# Antibody mutations at the surface of a Prunus transposable element protein

The target was a transposable element protein from Prunus, or possibly one domain of it.

Target sequence: MEQSGSKTSHAEKPEKLKGTDFKRRFLDFKMVDSKPVVKQVEDLQKIIHEILAEGMKINESFQVAFLIEKLPQNWKEFKSYLKHKRKEMSMEDLIIRLRIKEDN

Starting antibody Fv, with heavy (HC) and light (LC) chains each numbered sequentially: VH: EVQLQQSGTVLARPGTSVKMSCKASGYTFTSSSFHWVKQRPGQGLEWIGSIQLDNGKTNYKQKFKGKAKLTAVTSASTAYMEVNSLTNEDSAVYYCTRSLSRSVMQYWGQGTLVTVSA VL: DIQMTQTTSSLSASLGDRVTIGCRASQDIYDDINWYQQKPDGAVRLLIYYLSVLQSGVPSRFSGSGSGTHFSLTISNLEQEDIGTYFCHQTYMSLNTFGSGTKLEIK

Modelled complex:
Amino acid sequence: MEQSGSKTSHAEKPEKLKGTDFKRRFLDFKMVDSKPVVKQVEDLQKIIHEILAEGMKINESFQVAFLIEKLPQNWKEFKSYLKHKRKEMSMEDLIIRLRIKEDN
Amino acid sequence: EVQLQQSGTVLARPGTSVKMSCKASGYTFTSSSFHWVKQRPGQGLEWIGSIQLDNGKTNYKQKFKGKAKLTAVTSASTAYMEVNSLTNEDSAVYYCTRSLSRSVMQYWGQGTLVTVSA
Amino acid sequence: DIQMTQTTSSLSASLGDRVTIGCRASQDIYDDINWYQQKPDGAVRLLIYYLSVLQSGVPSRFSGSGSGTHFSLTISNLEQEDIGTYFCHQTYMSLNTFGSGTKLEIK
């Protein structure tokens, strides 16, 4: 059973603000053509780690879909291929495939 | 660790049917697929079809549509294949395999030998 | 349907050799190629998946490479236990396809 969202609206301490900051950084995350994709994935993983460490939940299938959608424009064809495969992949599988593609 | 145990050797007459089984043991039985593969004596591997355990969806190679029927009983961790209207061309070893989250045949059964003779 | 072609049906090599087995797809299959070993007794195991990822428990002397439509399985430092038949396999399309196999023998 998957869970989503956060019930942080009733918390009124710095802890609440901290969780909101990581969530905003996740939603605003962008990849650019000028940087290696694997490096940018590492940046996204740091943001996800912080969100999970605050006790918020992001199911893995959503993380996979989100990462695929954020791939930079110069990966457009591989992005389309990955969308075809997204339900068959864990985050680990996806990152492996991204690394293989970038090394080629 | 996943292990697959297949049912034993079958001697069958032409025109009859055979139903063989593949029992999985170990963890991770959700969102995965069983695949069946045919190998005639001295020949290569030929994919027959698959069944997805979470929704029962089957997919068959065209030549096996209507010839093979794949079913599964999730609570028993067991997949089945029935092959009908047997001919000599159906004499083969039949492997079951299991793919977890990747459409990759990670685990293989020992094979079931089917011999069709008059 | 995607065809997977292994032009070499049989290969003989000596212990310690580096052996390369080729496989060609009839269209681009990206990294959706896997390799299996069938031992003489019929037992089959996965060696390599997603083009180049080594399956757990498989010796590191096995490696996969290639791109687009041309792929290779390489066995470095050939050992006696490597006798068997090697099959490539595509999973790009839902209708799976195997190559015809390459039988490896030790001189």

Every structure and binding outcome here came from computational prediction, and none was measured in an experiment.

## Round 1: LC Y30S and LC Y92F

Relative to the starting design, LC Y30S with LC Y92F was predicted to be detrimental to binding. The first mutation removed an aromatic ring from CDR-L1, and the second took a hydroxyl from CDR-L3. Neither antibody could be placed reliably on the target, so contacts offered no explanation. The starting design remained the current lead.

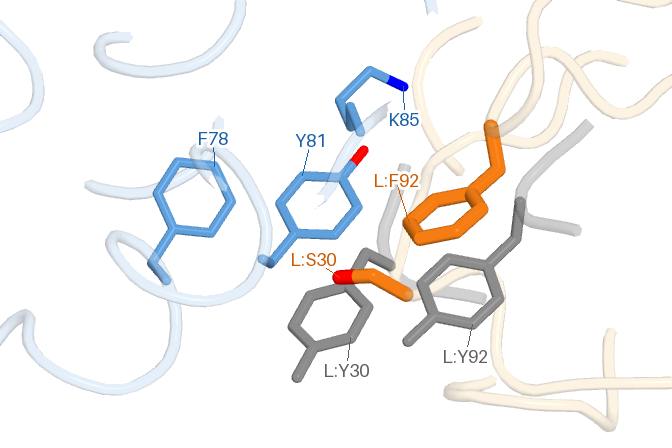
LC Y30S and Y92F are shown with target Phe78, Tyr81 and Lys85, with old side chains in gray, new ones in orange and target residues in blue. Here and below, any dashes link polar atoms that lie close in one sampled model; the text counts only contacts that most of the models share.

## Round 2: HC R102L, LC D32R and LC S52D

The way I read the prediction, HC R102L, LC D32R and LC S52D together were a loss for binding. They removed a positive charge from CDR-H3, reversed a charge in CDR-L1 and added an acid to CDR-L2. The pose stayed uncertain, and no single mutation could be blamed.

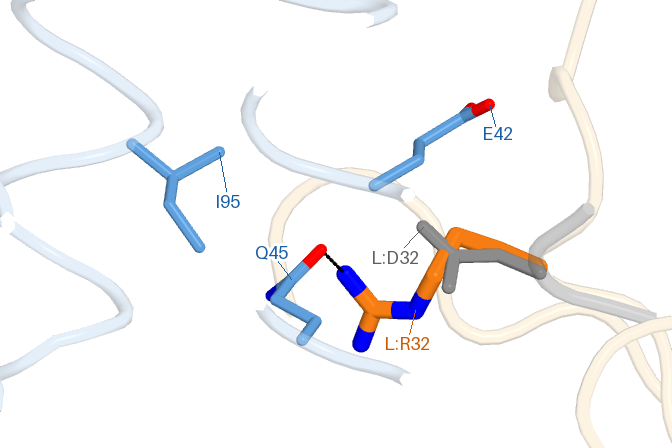
LC D32R is shown with target Glu42, Gln45 and Ile95, with the old binder overlaid on the new pose.

## Round 3: LC D31K and LC Y92N

When LC D31K and LC Y92N were introduced, predicted binding weakened. CDR-L1 traded an acid for a base, while CDR-L3 traded a ring for a small amide. With no dependable pose, the cause was unclear.

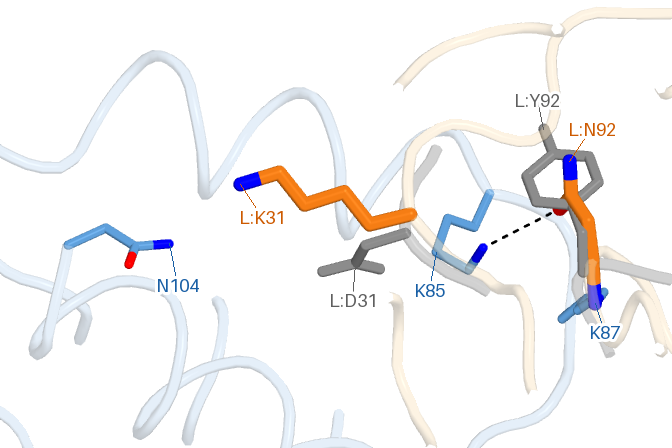
LC D31K and Y92N are shown with target Lys85, Lys87 and Asn104, with the old binder overlaid on the new pose.

## Round 4: LC Y30R

For the LC Y30R variant, the modelled interface bound worse. No contacts could be trusted, but this lone mutation suggested that a flexible, positive side chain was a poor substitute for the CDR-L1 tyrosine.

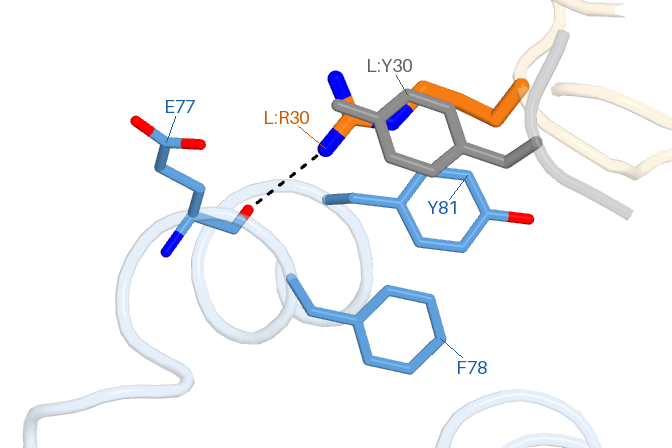
LC Y30R is shown with target Glu77, Phe78 and Tyr81.

## Round 5: HC S103R and LC Y30S

Compared with the current lead, HC S103R with LC Y30S was expected to harm binding. CDR-H3 gained a second consecutive arginine, and CDR-L1 again lost its ring. The docking remained unresolved, leaving either mutation a possible cause.

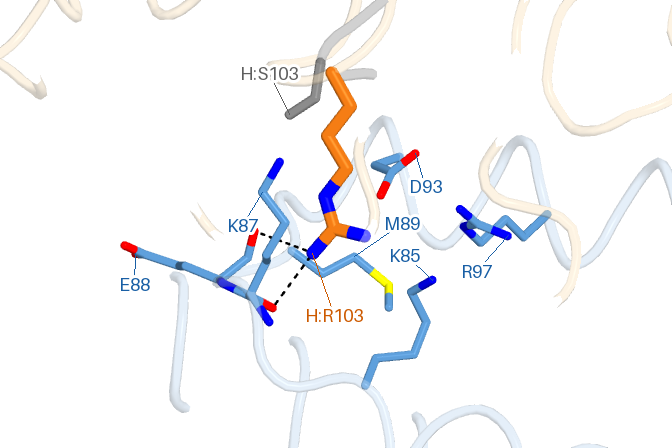
HC S103R is shown with target Lys85, Lys87, Glu88 and Asp93, with the old binder overlaid on the new pose.

## Round 6: LC Y50N

As I saw it, LC Y50N was a loss for predicted binding. Asparagine kept the ability to hydrogen bond in CDR-L2 but gave up tyrosine's broad face. That surface may have mattered, although there was no reliable pose to check.

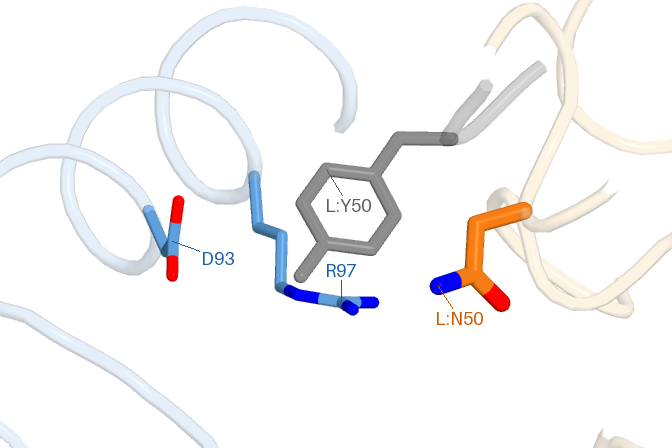
LC Y50N is shown with target Asp93 and Arg97.

## Round 7: HC R102T

With HC R102T introduced, predicted binding stayed about the same. The antibody still had no settled position on the target. Removing this CDR-H3 charge was apparently not enough by itself, and arginine was retained.

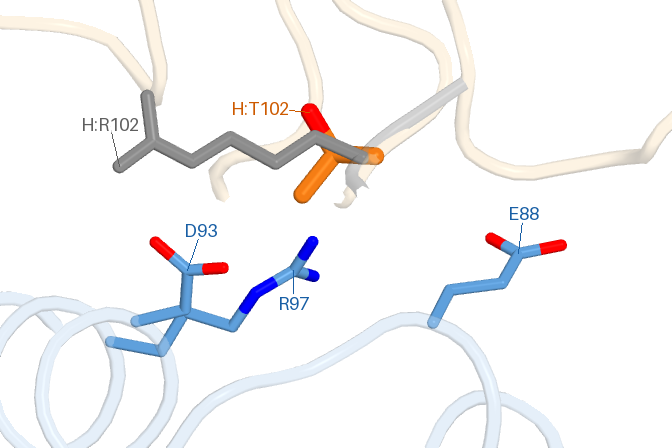
HC R102T is shown with target Glu88, Asp93 and Arg97.

## Round 8: LC Y50H

The LC Y50H variant was computed to bind worse. Histidine kept a ring in CDR-L2, but a smaller, more polar one. Contacts were again uncertain, though the two substitutions here hinted that tyrosine's larger hydrophobic face was useful. The starting design was still the current lead.

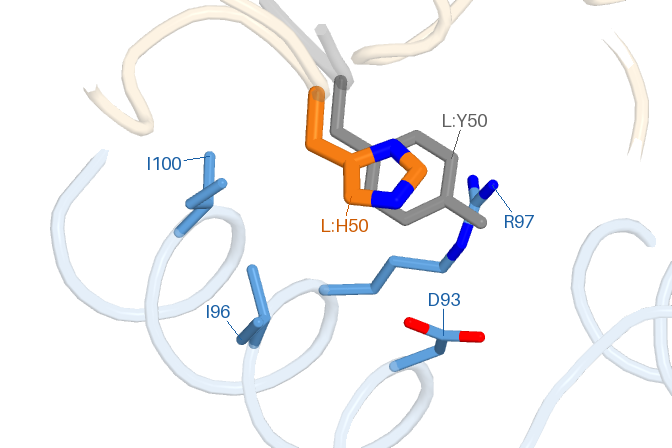
LC Y50H is shown with target Asp93, Ile96, Arg97 and Ile100.

## Round 9: HC R102M

Relative to the current lead, HC R102M was predicted to be highly beneficial for binding. Where arginine had given no trustworthy pose, methionine in CDR-H3 nestled against target Lys85, Glu88 and Met89 in a loop, and Asp93 and Arg97 on the following helix.

Methionine is long, flexible and uncharged, so it could plausibly fit against Met89 and the carbon stems of the charged residues without repelling Lys85 or Arg97. Threonine may have been too short for this. Leucine had been tried only alongside other mutations, so its fit remained unknown. The Met102 variant became the current lead.

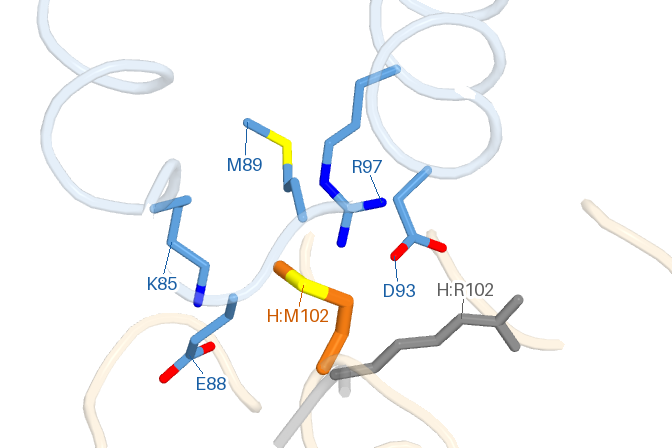
HC R102M is shown with target Lys85, Glu88, Met89, Asp93 and Arg97.

## Round 10: LC Y50F and LC Y92L

My reading was that LC Y50F with LC Y92L cost predicted binding. In CDR-L2, Tyr50 had rested on target Arg97 and Ile100, whereas phenylalanine met Asp93, Ile96 and Arg97. In CDR-L3, Tyr92 had lain against target Tyr81 and His84, with backbone hydrogen bonds to His84 and Lys85. Leucine kept only the Tyr81 contact.

LC Asp31 gained a salt bridge to target Arg97, but LC Asp32 lost its hydrogen bond and packing with target Tyr81. The lost hydrogen bonds may have outweighed the new charge pair. Neither mutation was kept.

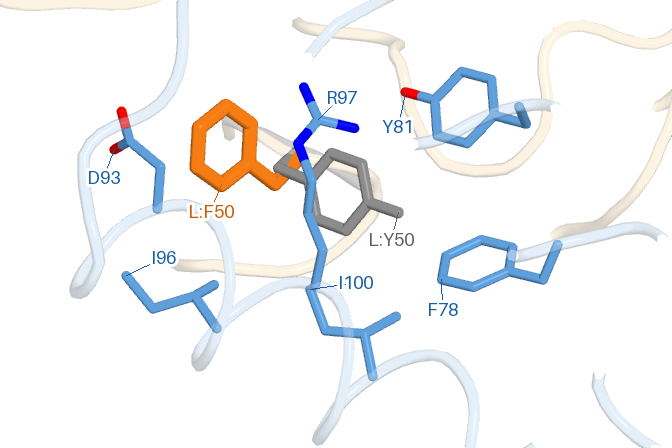
LC Y50F is shown with target Asp93, Ile96, Arg97 and Ile100.

## Round 11: HC M105L and LC Y92F

When HC M105L and LC Y92F were introduced, predicted binding improved. HC position 105, in CDR-H3, made no consistent target contact before or after. LC Phe92 kept tyrosine's packing with target His84 and its backbone hydrogen bond to Lys85, and now also leaned on Lys85. It gave up the Tyr81 contact and the hydrogen bond to His84.

The pose shifted. HC Ser31 gained a hydrogen bond to target Glu92, HC Ser101 met target Ile96, and LC Val53 reached target Asn104. Meanwhile, HC Met102 left target Lys85, and LC Asp32 lost a salt bridge to target Arg97. The new seating may explain the gain, but neither mutation could take sole credit. Both joined the current lead.

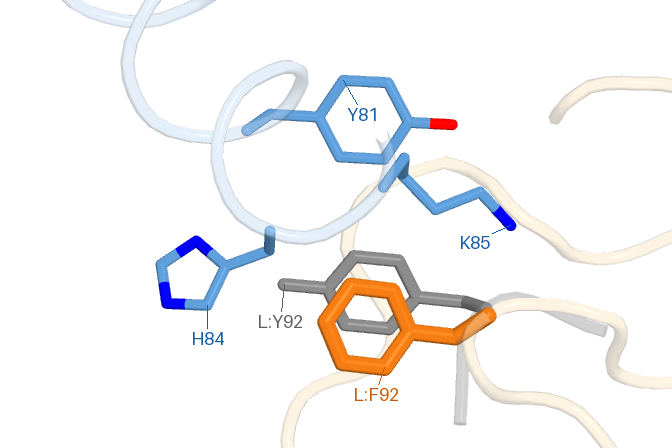
LC Y92F is shown with target Tyr81, His84 and Lys85.

## Round 12: HC S101N, HC M102F and LC F92R

For the variant with HC S101N, HC M102F and LC F92R, the modelled interface bound far worse. HC Ser101 had hydrogen bonded to target Asp93 and touched Ile96, HC Met102 had sat against Met89 and Asp93, and LC Phe92 had covered His84 and Lys85. After the mutations, no reliable pose remained.

Bulkier residues may have crowded CDR-H3, or arginine may have been repelled by the target's basic loop. The round could not separate these possibilities.

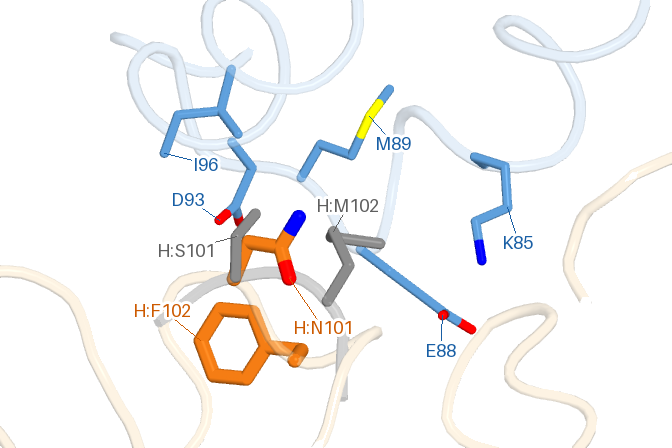
HC S101N and M102F are shown with target Met89, Asp93 and Ile96, with the variant overlaid on the earlier pose.

## Round 13: LC Y30W

Against the current lead, LC Y30W was predicted to be strongly detrimental to binding. Tyrosine in CDR-L1 had contacted target Tyr81. Tryptophan reached Glu77 and Phe78 as well, and the pose shifted. Touching more residues did not help, perhaps because accommodating the larger ring disturbed the fit elsewhere. Tyrosine stayed.

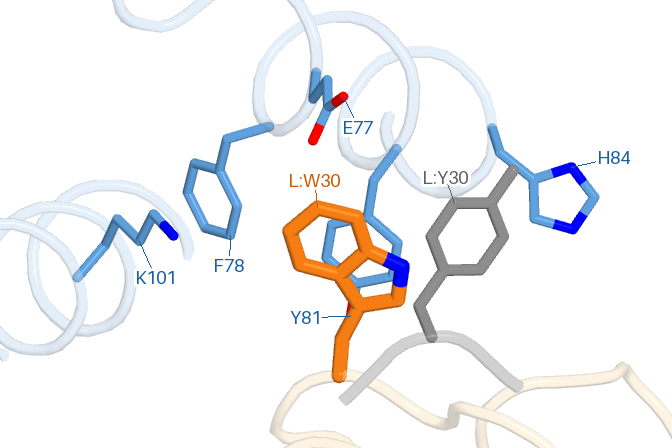
LC Y30W is shown with target Glu77, Phe78 and Tyr81.

## Round 14: HC S103G, LC T91N and LC M93D

The way I saw it, HC S103G, LC T91N and LC M93D together were a gain for predicted binding. In CDR-H3, Ser103 had lacked a lasting contact, while glycine grazed target Lys87. In CDR-L3, Thr91 had only brushed target Lys85, but asparagine formed a backbone hydrogen bond with it. LC position 93 exchanged a faint contact with target Glu88 for faint ones with Arg86 and Lys87.

An acid plausibly suited that positive loop, though no salt bridge appeared at LC Asp93. The new hydrogen bond may also have helped. None of the mutations was tested alone, and all three entered the current lead.

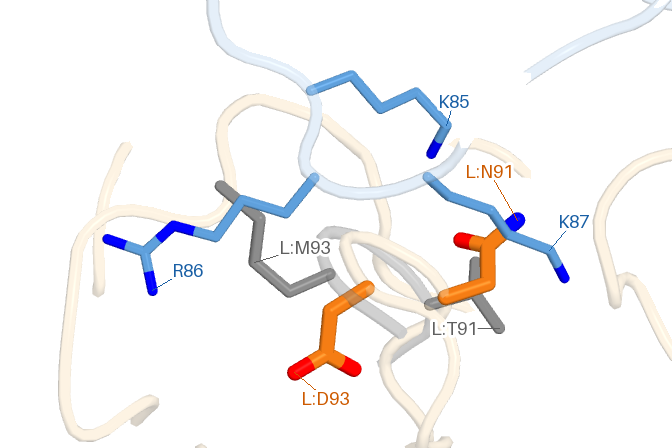
LC T91N and M93D are shown with target Lys85, Arg86 and Lys87.

## Round 15: LC N91D and LC F92V

With LC N91D and LC F92V introduced, predicted binding weakened sharply. Asn91 had made the backbone hydrogen bond to target Lys85. Phe92 had covered target His84, Lys85 and Arg86, with a hydrogen bond between its main chain and that of Arg86.

The variant could no longer be docked with confidence. Valine may have been too small to cover the loop, and adding an acid near the basic residues did not rescue the pair.

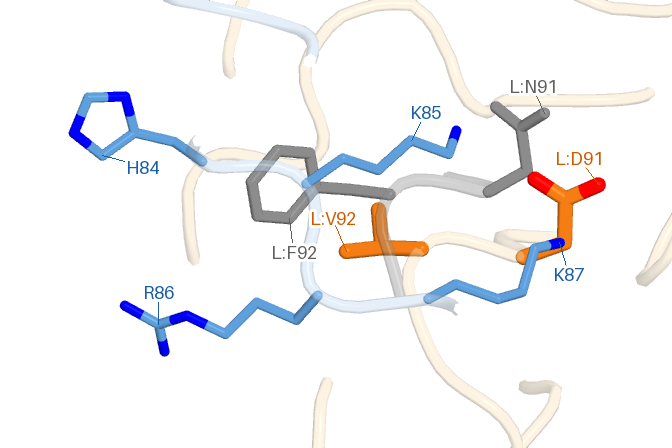
LC N91D and F92V are shown with target His84, Lys85, Arg86 and Lys87.

## Round 16: HC F29L and LC Y50N

The variant with HC F29L and LC Y50N was computed to bind much worse, and its pose became uncertain. HC Phe29 in CDR-H1 had only skimmed target Glu92, while LC Tyr50 had lain across target Arg97 and Ile100. Since Y50N alone had hurt the prediction in round 6, losing that ring was a plausible cause. HC Phe29 may also have supported its own loop.

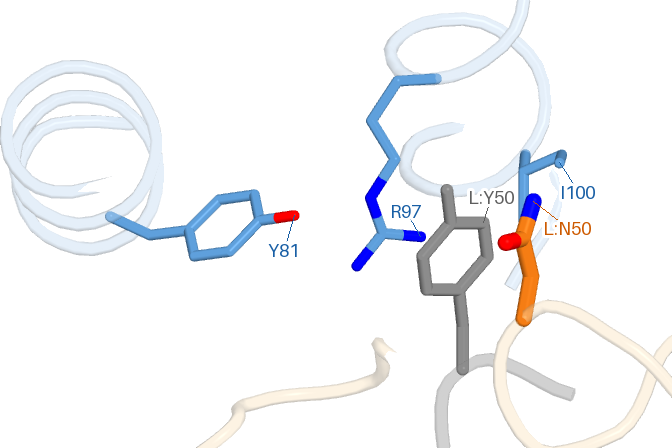
LC Y50N is shown with target Tyr81, Arg97 and Ile100.

## Round 17: LC S94G

Relative to the current lead, LC S94G was predicted to be neutral for binding. Serine in CDR-L3 had lightly touched target Arg86 and Lys87, and glycine still brushed Lys87. This peripheral side chain seemed to contribute little, and the mutation was not adopted.

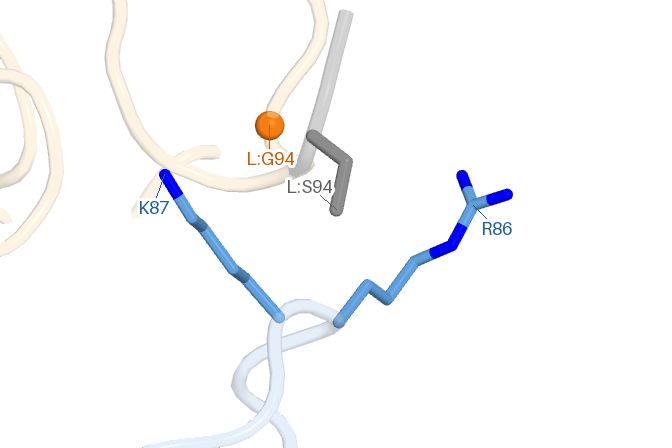
LC S94G is shown with target Arg86 and Lys87.

## What this target wants from a binder

The best design was the one from round 14, carrying HC R102M, S103G and M105L with LC T91N, Y92F and M93D. It was predicted to bind far better than the start, with moderate confidence in the interface.

Final sequence: VH: EVQLQQSGTVLARPGTSVKMSCKASGYTFTSSSFHWVKQRPGQGLEWIGSIQLDNGKTNYKQKFKGKAKLTAVTSASTAYMEVNSLTNEDSAVYYCTRSLSMGVLQYWGQGTLVTVSA VL: DIQMTQTTSSLSASLGDRVTIGCRASQDIYDDINWYQQKPDGAVRLLIYYLSVLQSGVPSRFSGSGSGTHFSLTISNLEQEDIGTYFCHQNFDSLNTFGSGTKLEIK

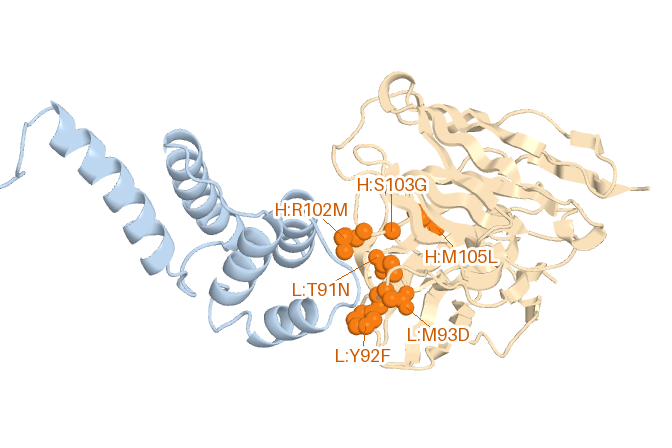
The final complex is shown with the target in pale blue, the binder in pale orange and the side chains that differ from the start as orange spheres.

The predictions favored a long, flexible, uncharged side chain at HC position 102. Methionine, the only single mutation to improve predicted binding, ended up against target Lys85, Lys87, Met89 and Asp93. Small hydroxyl-bearing residues served the adjoining helix: HC Ser101 hydrogen bonded to target Asp93 and touched Ile96, while HC Thr30 and Ser31 hydrogen bonded to target Glu92, the latter through a backbone bond.

On the light chain, the models favored three aromatic rings. LC Tyr30 met target Tyr81 and His84, LC Tyr50 met target Arg97 and Ile100, and LC Phe92 lay along target His84 to Arg86. LC Tyr49 and Val53 extended the packing to target Ile100 and Asn104, respectively.

Polar partners complemented those rings. LC Asp32 hydrogen bonded to target Tyr81 and formed a salt bridge with Lys85. LC Gln27 hydrogen bonded to target Arg86, and LC Asn91 and Phe92 held the same loop through backbone hydrogen bonds.

The predictions argued against arginine or tryptophan at LC position 30, and against asparagine or histidine at LC position 50. Every variant that lost the ring at LC position 92, or introduced a new arginine or lysine, also fared worse. Most of those carried several mutations, so these last two cautions were less certain.